# Editing a helical minibinder against Protein HRI1

A leucine in one loop of Protein HRI1 is modelled against two helices of an 84-residue minibinder, one packing on its side chain and the other hydrogen-bonding to its backbone. The rest of the site extends across neighbouring loops and strands. All structures and binding outcomes here are computed predictions, not measurements.

Target sequence: MAANDGRLRSPSVSRRISIRFLHNEPSESTSTLVLNAGGATNLYTDFRPFLDNPANCDWAFAGQKEYISDGRCAFSHLVDNRVDKGGDAAPDVGLWKVLANGDLLETGEMPNPASGRVEKYQEVWREEDIVPGTNVVALKLMDGDTVRGVCIQVGDWAQEVVRTEYGVCARRSHFAESWRVVASHGPDSGMLMPLTGELIHDTSTYLSRVNNERVNWVVAENYTWNP

Starting binder, the first working design: MLSPEEAAELLDDYIEVLGDETTEALEEGDTERAKLAMKISAAFGRALKAGETDVEEVIERIAEEFGPEGRRIIEAVRRKVEAR

This is the structural model for those sequences.
């Protein structure tokens, strides 16, 4: 069990293929993407815009992944658009298995909106291959000791989730010849990370201003992936 | 004679074991068996939602719906449910 800790510190780009409660057939109504920075922090961003109305989302959140044991992982929530005004979300805990085709199966229990009861579910996730030499960056937007946002780059993907006065906002960007926003949600706060170069940040700390406030993006991970 | 509560528990046991069957099929790369197990589980789910109490009738109806391979899955699941 402990033998997997090193691999659980690997960066990842994960897409949800399907979700089902056990009494339903699988479906997928979102373009869910999770970026995990791995490394010392295992910071992640999880952004789930609806396929049929991408300006809205099912969920936008960020936090840290922790391996517990026996394939169980906990996902803490530092920023979460379902949690109002400094409320706390309990960590998500799921059981993760590798499927024959290389996809990942997550199983667990959660409230089913259709029934109002806690029910068992299965989710299938697909990860992109992360080639050696891929750049990985993670930043936290700090307000004193409080984390207000997380921004992660894994190679050509960048995704951030930031708490603002008017709610949580999220942005997914892809780099080809330049960064292009491919999905977003929430108010334009001016707090999002400027994406000016192929590496989203090349210093250990970045200071910016929003509405006469200093905000402090702190680099938590900045490395080149070498398996 | 099963009460409505007992029938619901039994149908839910089938659904849970079918979840395990789906997981095993996916781990083995047997995508056709996994798809079938999911459809069978959904059929049990509809019977549960409908409040059906004649679980043997539900089992036979679903086994007929999904053909010989579906029947094999359901029989394996029944053995596991009865062993619990």
């Amino acid at each position: 069990m402990a033998a997997n800790d090193g691999r659980l510190r690997s960066p990842s780009v994960s897409r949800r293929i399907s979700i089902r409660f056990l009494h339903n057939e699988p479906s997928e109504s979102t373009s869910t993407l999770v970026l995990n920075a791995g490394g010392a922090t295992n910071l992640y961003t999880d952004f789930r815009p609806f396929l049929d109305n991408p300006a809205n989302c099912d969920w936008a959140f960020a936090g840290q992944k922790e391996y517990i044991s026996d394939g169980r992982c906990a996902f803490s929530h530092l920023v979460d658009n379902r949690v109002d005004k400094g409320g706390d979300a309990a960590p998500d805990v799921g059981l993760w298995k590798v499927l024959a085709n290389g996809d990942l199966l997550e199983t667990g229990e959660m409230p089913n909106p259709a029934s109002g009861r806690v029910e068992k579910y299965q989710e299938v996730w697909r990860e992109e291959d992360i080639v050696p030499g891929t750049n990985v960056v993670a930043l936290k937007l700090m307000d004193g000791d409080t984390v207000r946002g997380v921004c992660i780059q894994v190679g050509d993907w960048a995704q951030e989730v930031v708490r603002t006065e008017y709610g949580v906002c999220a942005r997914r960007s892809h780099f080809a010849e330049s960064w292009r926003v491919v999905a977003s949600h929430g108010p334009d706060s001016g707090m999002l990370m400027p994406l000016t170069g192929e590496l989203i940040h090349d210093t250990s700390t970045y200071l910016s201003r929003v509405n006469n406030e200093r905000v402090n993006w702190v680099v938590a991970e900045n490395y080149t992936w070498n398996p | 004679m099963l009460s409505p509560e007992e029938a619901a528990e039994l149908l839910d046991d089938y659904i849970e074991v079918l979840g395990d069957e789906t997981t095993e099929a996916l781990e083995e790369g047997d995508t056709e068996r996994a798809k079938l197990a999911m459809k069978i589980s959904a059929a049990f789910g509809r019977a549960l939602k409908a409040g059906e109490t004649d679980v043997e009738e539900v089992i036979e109806r679903i086994a007929e719906e999904f053909g010989p391979e579906g029947r094999r899955i359901i029989e394996a699941v029944r053995r596991k449910v009865e062993a619990r």

## I15F/E27D

The I15F/E27D variant's predicted affinity is far lower than the working design's. In binder helix 1, I15 packs on target L22 and H23, while E27 only grazes target residues K97 to A100. The variant has no reliable pose. Phenylalanine may crowd the loop, but the shorter acid at 27 could also contribute.

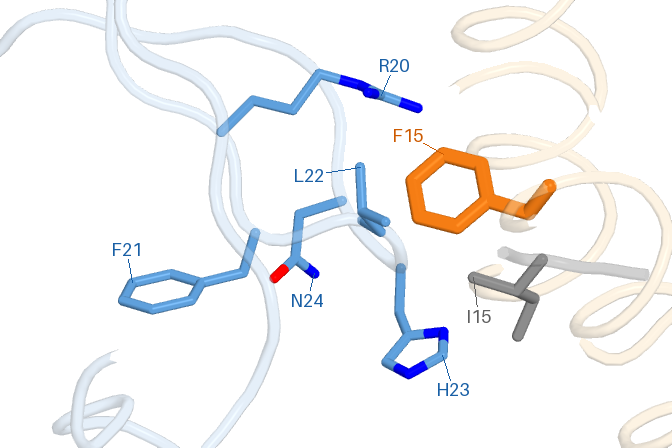
I15F beside target L22 and H23, with the old side chain gray, the new one orange and target residues blue. Throughout, dashed lines are the polar contacts of just the one model drawn; the description keeps to bonds found in a majority of the models.

## E16Q/E27N

With E16Q/E27N, predicted binding weakens sharply. Binder E16 forms a salt bridge with target K120, which neutral glutamine cannot reproduce, and asparagine removes another negative charge near target K97. Lost attraction to these lysines is a plausible cause, though no dependable pose emerges to support it.

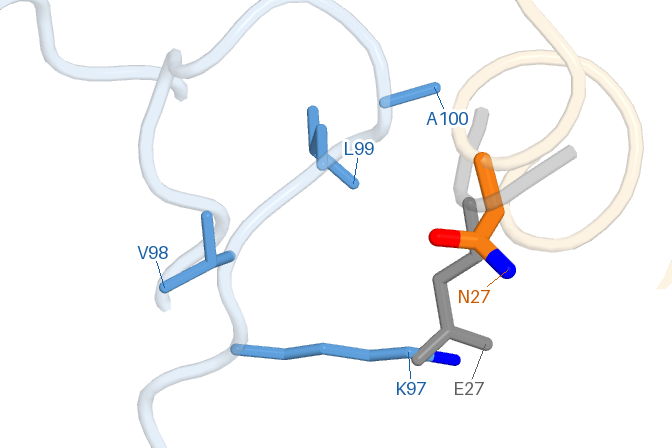
E27N beside target K97, V98, L99 and A100.

## L26I/E27S

Following L26I/E27S, modelled binding is greatly reduced. Binder L26 packs on target L99 and makes a backbone hydrogen bond with target A100. Isoleucine branches closer to the backbone and may fit less well, while serine shortens and neutralizes the adjacent position. The docking is too uncertain to reveal new contacts.

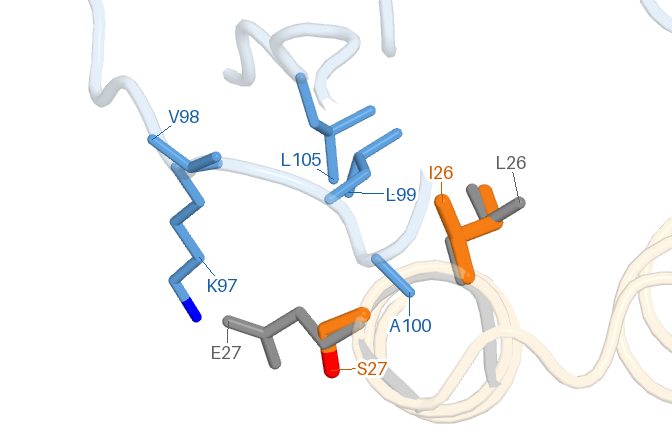
L26I/E27S laid onto the earlier pose, near target K97, L99 and A100.

## I15L/G19Y

Versus the working design, I15L/G19Y is predicted to be much the weaker binder. Binder L15 keeps target L22 but loses H23. Binder G19 hydrogen-bonds through its backbone to target Q122, whereas Y19 packs on target L22 and K120 to Q122 and bonds to the backbone of Y121.

Binder T22 and S41 gain hydrogen bonds to target Q122 and R20, respectively, but binder T23 leaves target L105, and binder L26 leaves target L99 and A100. The ring may wedge helix 1 away from its hydrophobic contacts.

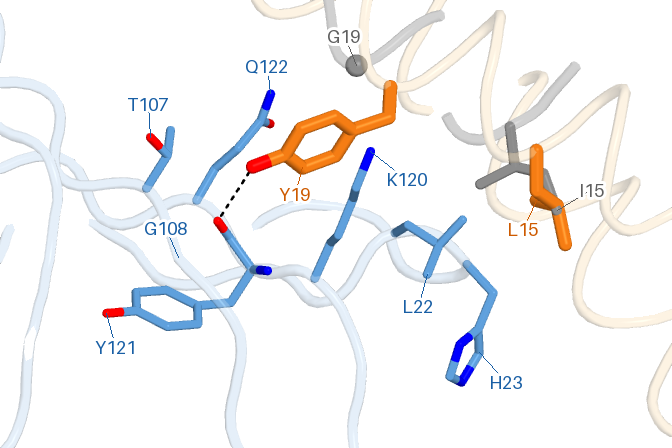
G19Y and I15L among target L22, H23, K120, Y121 and Q122.

## E16D/A42Y

Once E16D/A42Y is in the sequence, affinity is expected to be far lower. Binder D16 keeps the salt bridge to target K120 and also packs against it. In helix 2, A42 packs on target N24, and Y42 adds target H23. These contacts do not explain the decline, although tyrosine may be too bulky so near the loop.

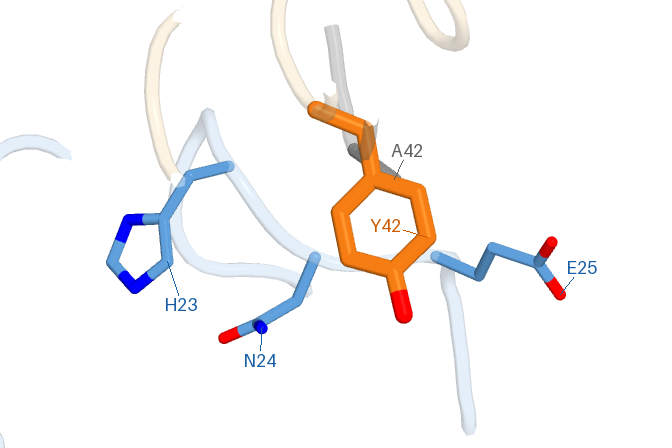
A42Y beside target H23, N24 and E25.

## I15L/E16K

When I15L/E16K enters the binder, predicted affinity falls steeply. Binder L15 only brushes target L22, where isoleucine packs on both L22 and H23. Binder K16 rests against target K120, replacing a salt bridge with like charges, and binder S41 loses its hydrogen bond to the target L22 backbone. Looser packing and repulsion probably both contribute.

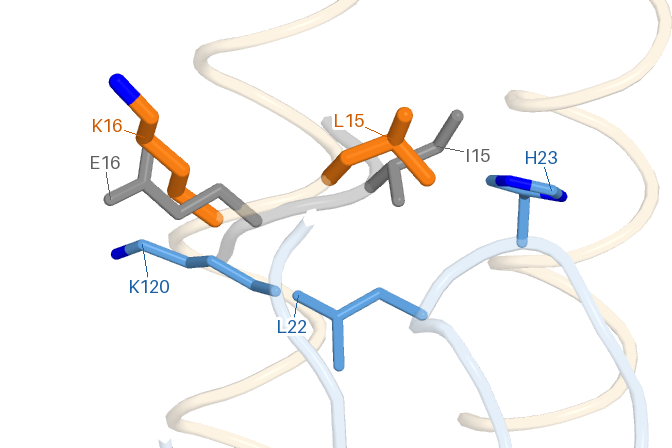
I15L and E16K near target L22, H23 and K120.

## E16W/E27I

The E16W/E27I variant appears, by prediction, to bind far less tightly than the working design. Binder W16 packs on target L22 and K120 but cannot form the salt bridge. Binder I27, like glutamate, makes only glancing contact with target K97 to A100. The added hydrophobic surface seems a poor substitute for the charge pair.

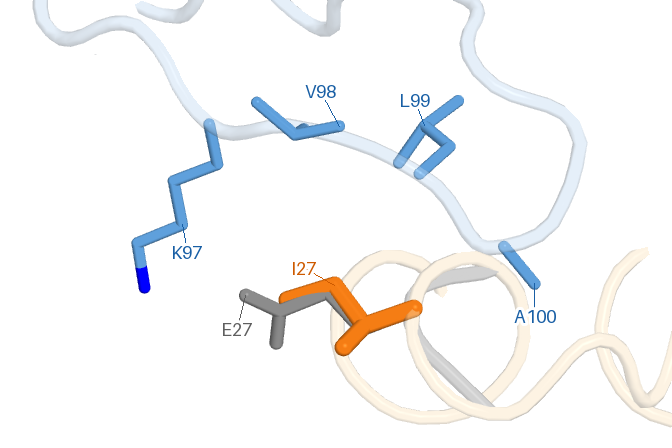
E27I near target K97, V98, L99 and A100.

## I15F/S41K

With I15F/S41K, modelled binding weakens greatly. Both binder positions meet target L22, I15 by packing and S41, from helix 2, by a hydrogen bond to its backbone. An aromatic ring and a long, charged lysine may overfill this space, but the variant cannot be placed with confidence.

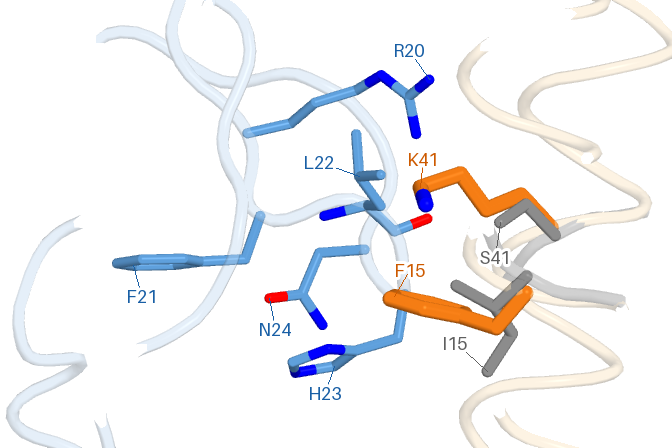
I15F/S41K laid onto the earlier pose, beside target R20 to N24.

## E27D/A42L

Following E27D/A42L, predicted binding is much reduced. The edits shorten the binder's acid near target K97 and enlarge its alanine against target N24. No credible pose results. Leucine, like tyrosine, may need more room than position 42 offers, though E27D also appears in an earlier weakened variant.

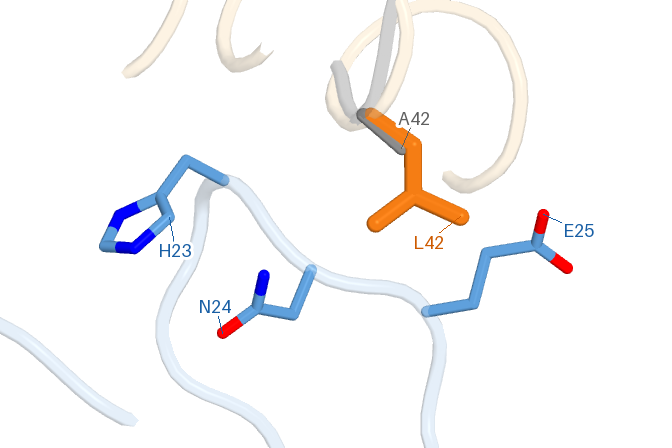
A42L laid onto the earlier pose, beside target H23, N24 and E25.

## K39L/G45S

Versus the working design, K39L/G45S is expected to bind far more weakly. In binder helix 2, K39 lightly touches target E25 and G45 lightly touches target H23. The variant lacks a trustworthy pose, and such faint contacts explain little. Leucine may forfeit attraction to the glutamate, or serine may crowd the histidine.

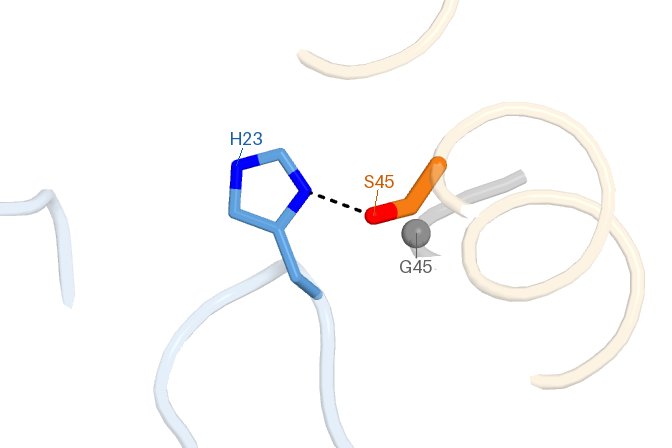
G45S beside target H23.

## T23E/A37L

Once T23E/A37L is present, predicted affinity is about unchanged. Binder T23 packs on target L105 and hydrogen-bonds to Q122. E23 gives up that bond, but packs on target L105 and T107 and forms a salt bridge with K97. Binder E27 now packs on target K97, while binder L26 loses its backbone bond to target A100. Binder position 37 makes no lasting target contact with either residue. Gains and losses apparently cancel, and the working design stays as it is.

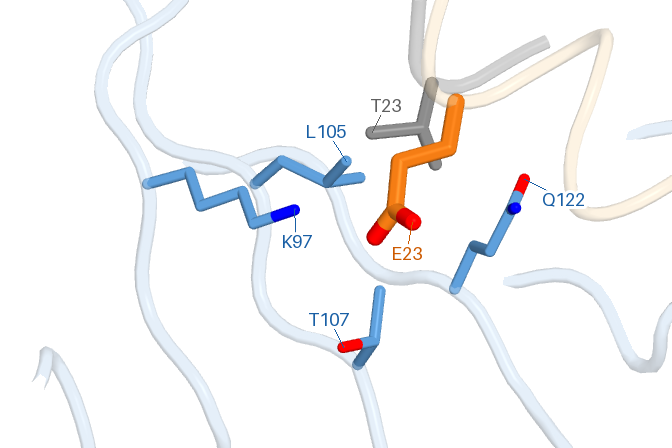
T23E among target K97, L105, T107 and Q122.

## E16D/T23I

When E16D/T23I is introduced, predicted affinity rises, and both edits enter the working design. Binder D16 preserves the salt bridge with target K120. Binder I23 packs on target L105 without threonine's hydrogen bond to Q122, and the backbone bond from binder L26 to target A100 is lost.

Replacing a hydroxyl with hydrocarbon plausibly suits the leucine surface, although neither edit is tested alone. The result also suggests that tyrosine was the liability in E16D/A42Y.

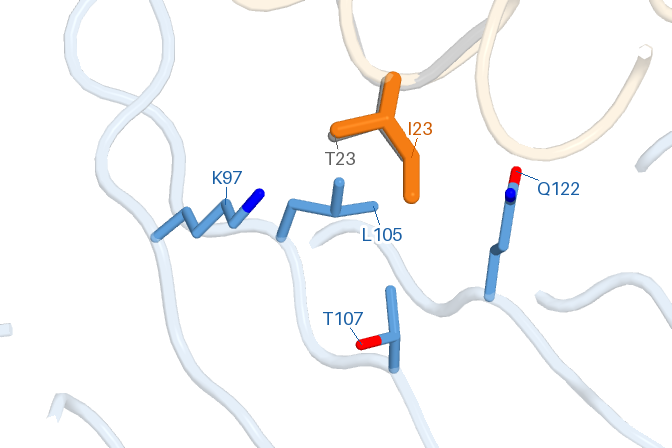
T23I among target K97, L105, T107 and Q122.

## G19N/L26W

Compared with the new working design, G19N/L26W has far lower predicted affinity. Binder G19 brings its backbone up to target Q122, and binder L26 packs on target L99. Enlarging both could hold helix 1 off the strands, but no convincing pose is available to show this.

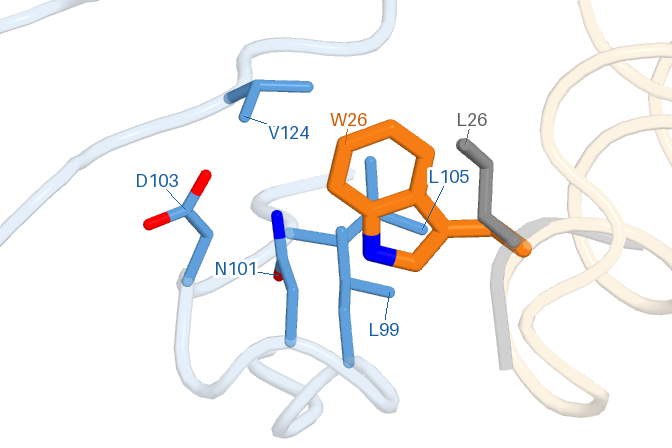
L26W laid onto the earlier pose, near target L99, L105 and V124.

## G19L/A42N

With G19L/A42N, computed binding weakens severely. The edits add bulk at the binder's close approaches to target Q122 and N24, and the pose becomes unreliable. Aromatic, polar and aliphatic replacements at both positions all accompany large losses, which points to size as the likely problem.

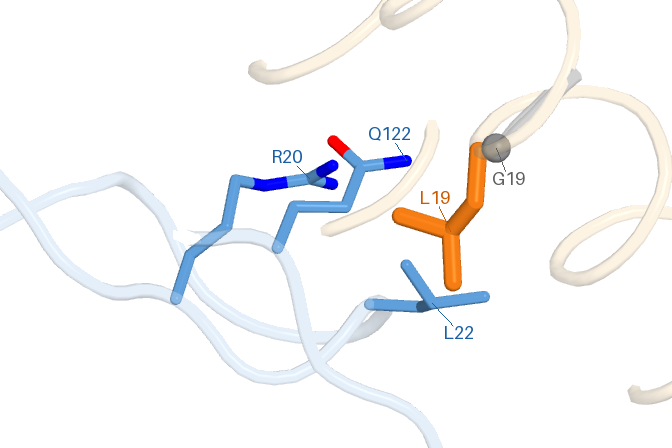
G19L laid onto the earlier pose, among target R20, L22 and Q122.

## E27L/L48V

Following E27L/L48V, predicted binding is enhanced, and both edits are kept. In the working design, binder E27 has come to form a salt bridge with target K97. L27 packs on that lysine instead, presumably along its hydrocarbon stem. In helix 2, L48 has no persistent target contact and V48 just reaches target H23, to which binder D12 gains a hydrogen bond. The benefit could come from either edit or both.

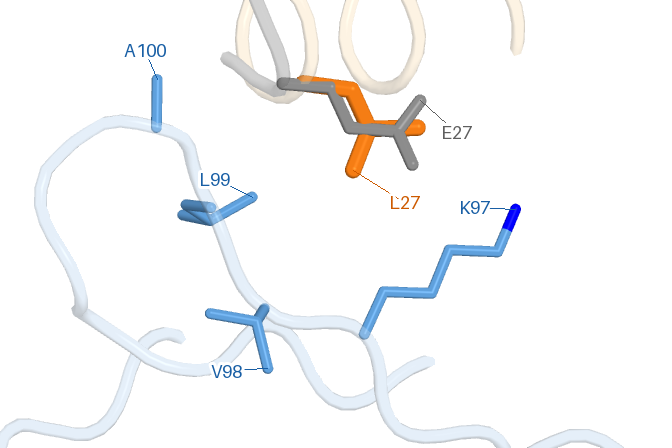
E27L beside target K97, V98, L99 and A100.

## The final design and what the target favors

The best design carries E16D/T23I/E27L/L48V. It has a confidently modelled interface and is predicted to bind far better than the starting design.

Final sequence: MLSPEEAAELLDDYIDVLGDETIEALLEGDTERAKLAMKISAAFGRAVKAGETDVEEVIERIAEEFGPEGRRIIEAVRRKVEAR

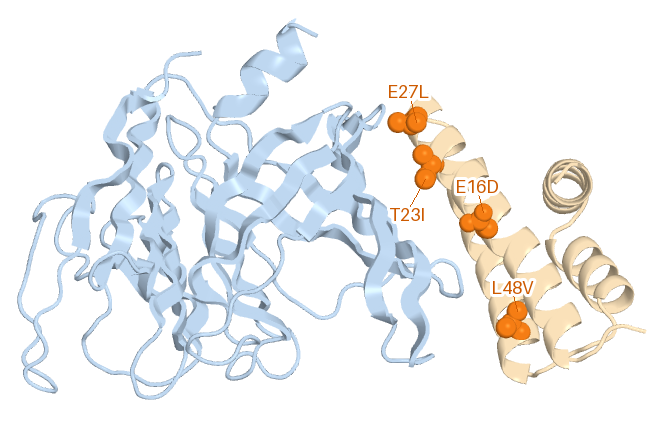
The final complex, with the target pale blue, the binder pale orange and side chains that differ from the start as orange spheres.

Because edits come in pairs, preferences at single positions remain inferences. Along binder helix 1, the predictions favor aliphatic packing: I15 on target L22 and H23, I23 on target L105 and T107, L26 on target L99, and L27 on target K97. They also favor an acid at binder position 16 opposite target K120, supported by binder D12, which hydrogen-bonds to target H23 and forms a salt bridge with R117. In helix 2, binder M38 packs on target R20 and P26, and V48 lies at the edge of the site.

Where the chains come closest, the predictions favor small binder residues: G19 at target Q122, S41 at the target L22 backbone, A42 at target N24 and possibly G45 near target H23. They argue against adding bulk there, removing the negative charge at 16, or reshaping the side chains at 15 and 26, even when a larger residue offers additional contacts.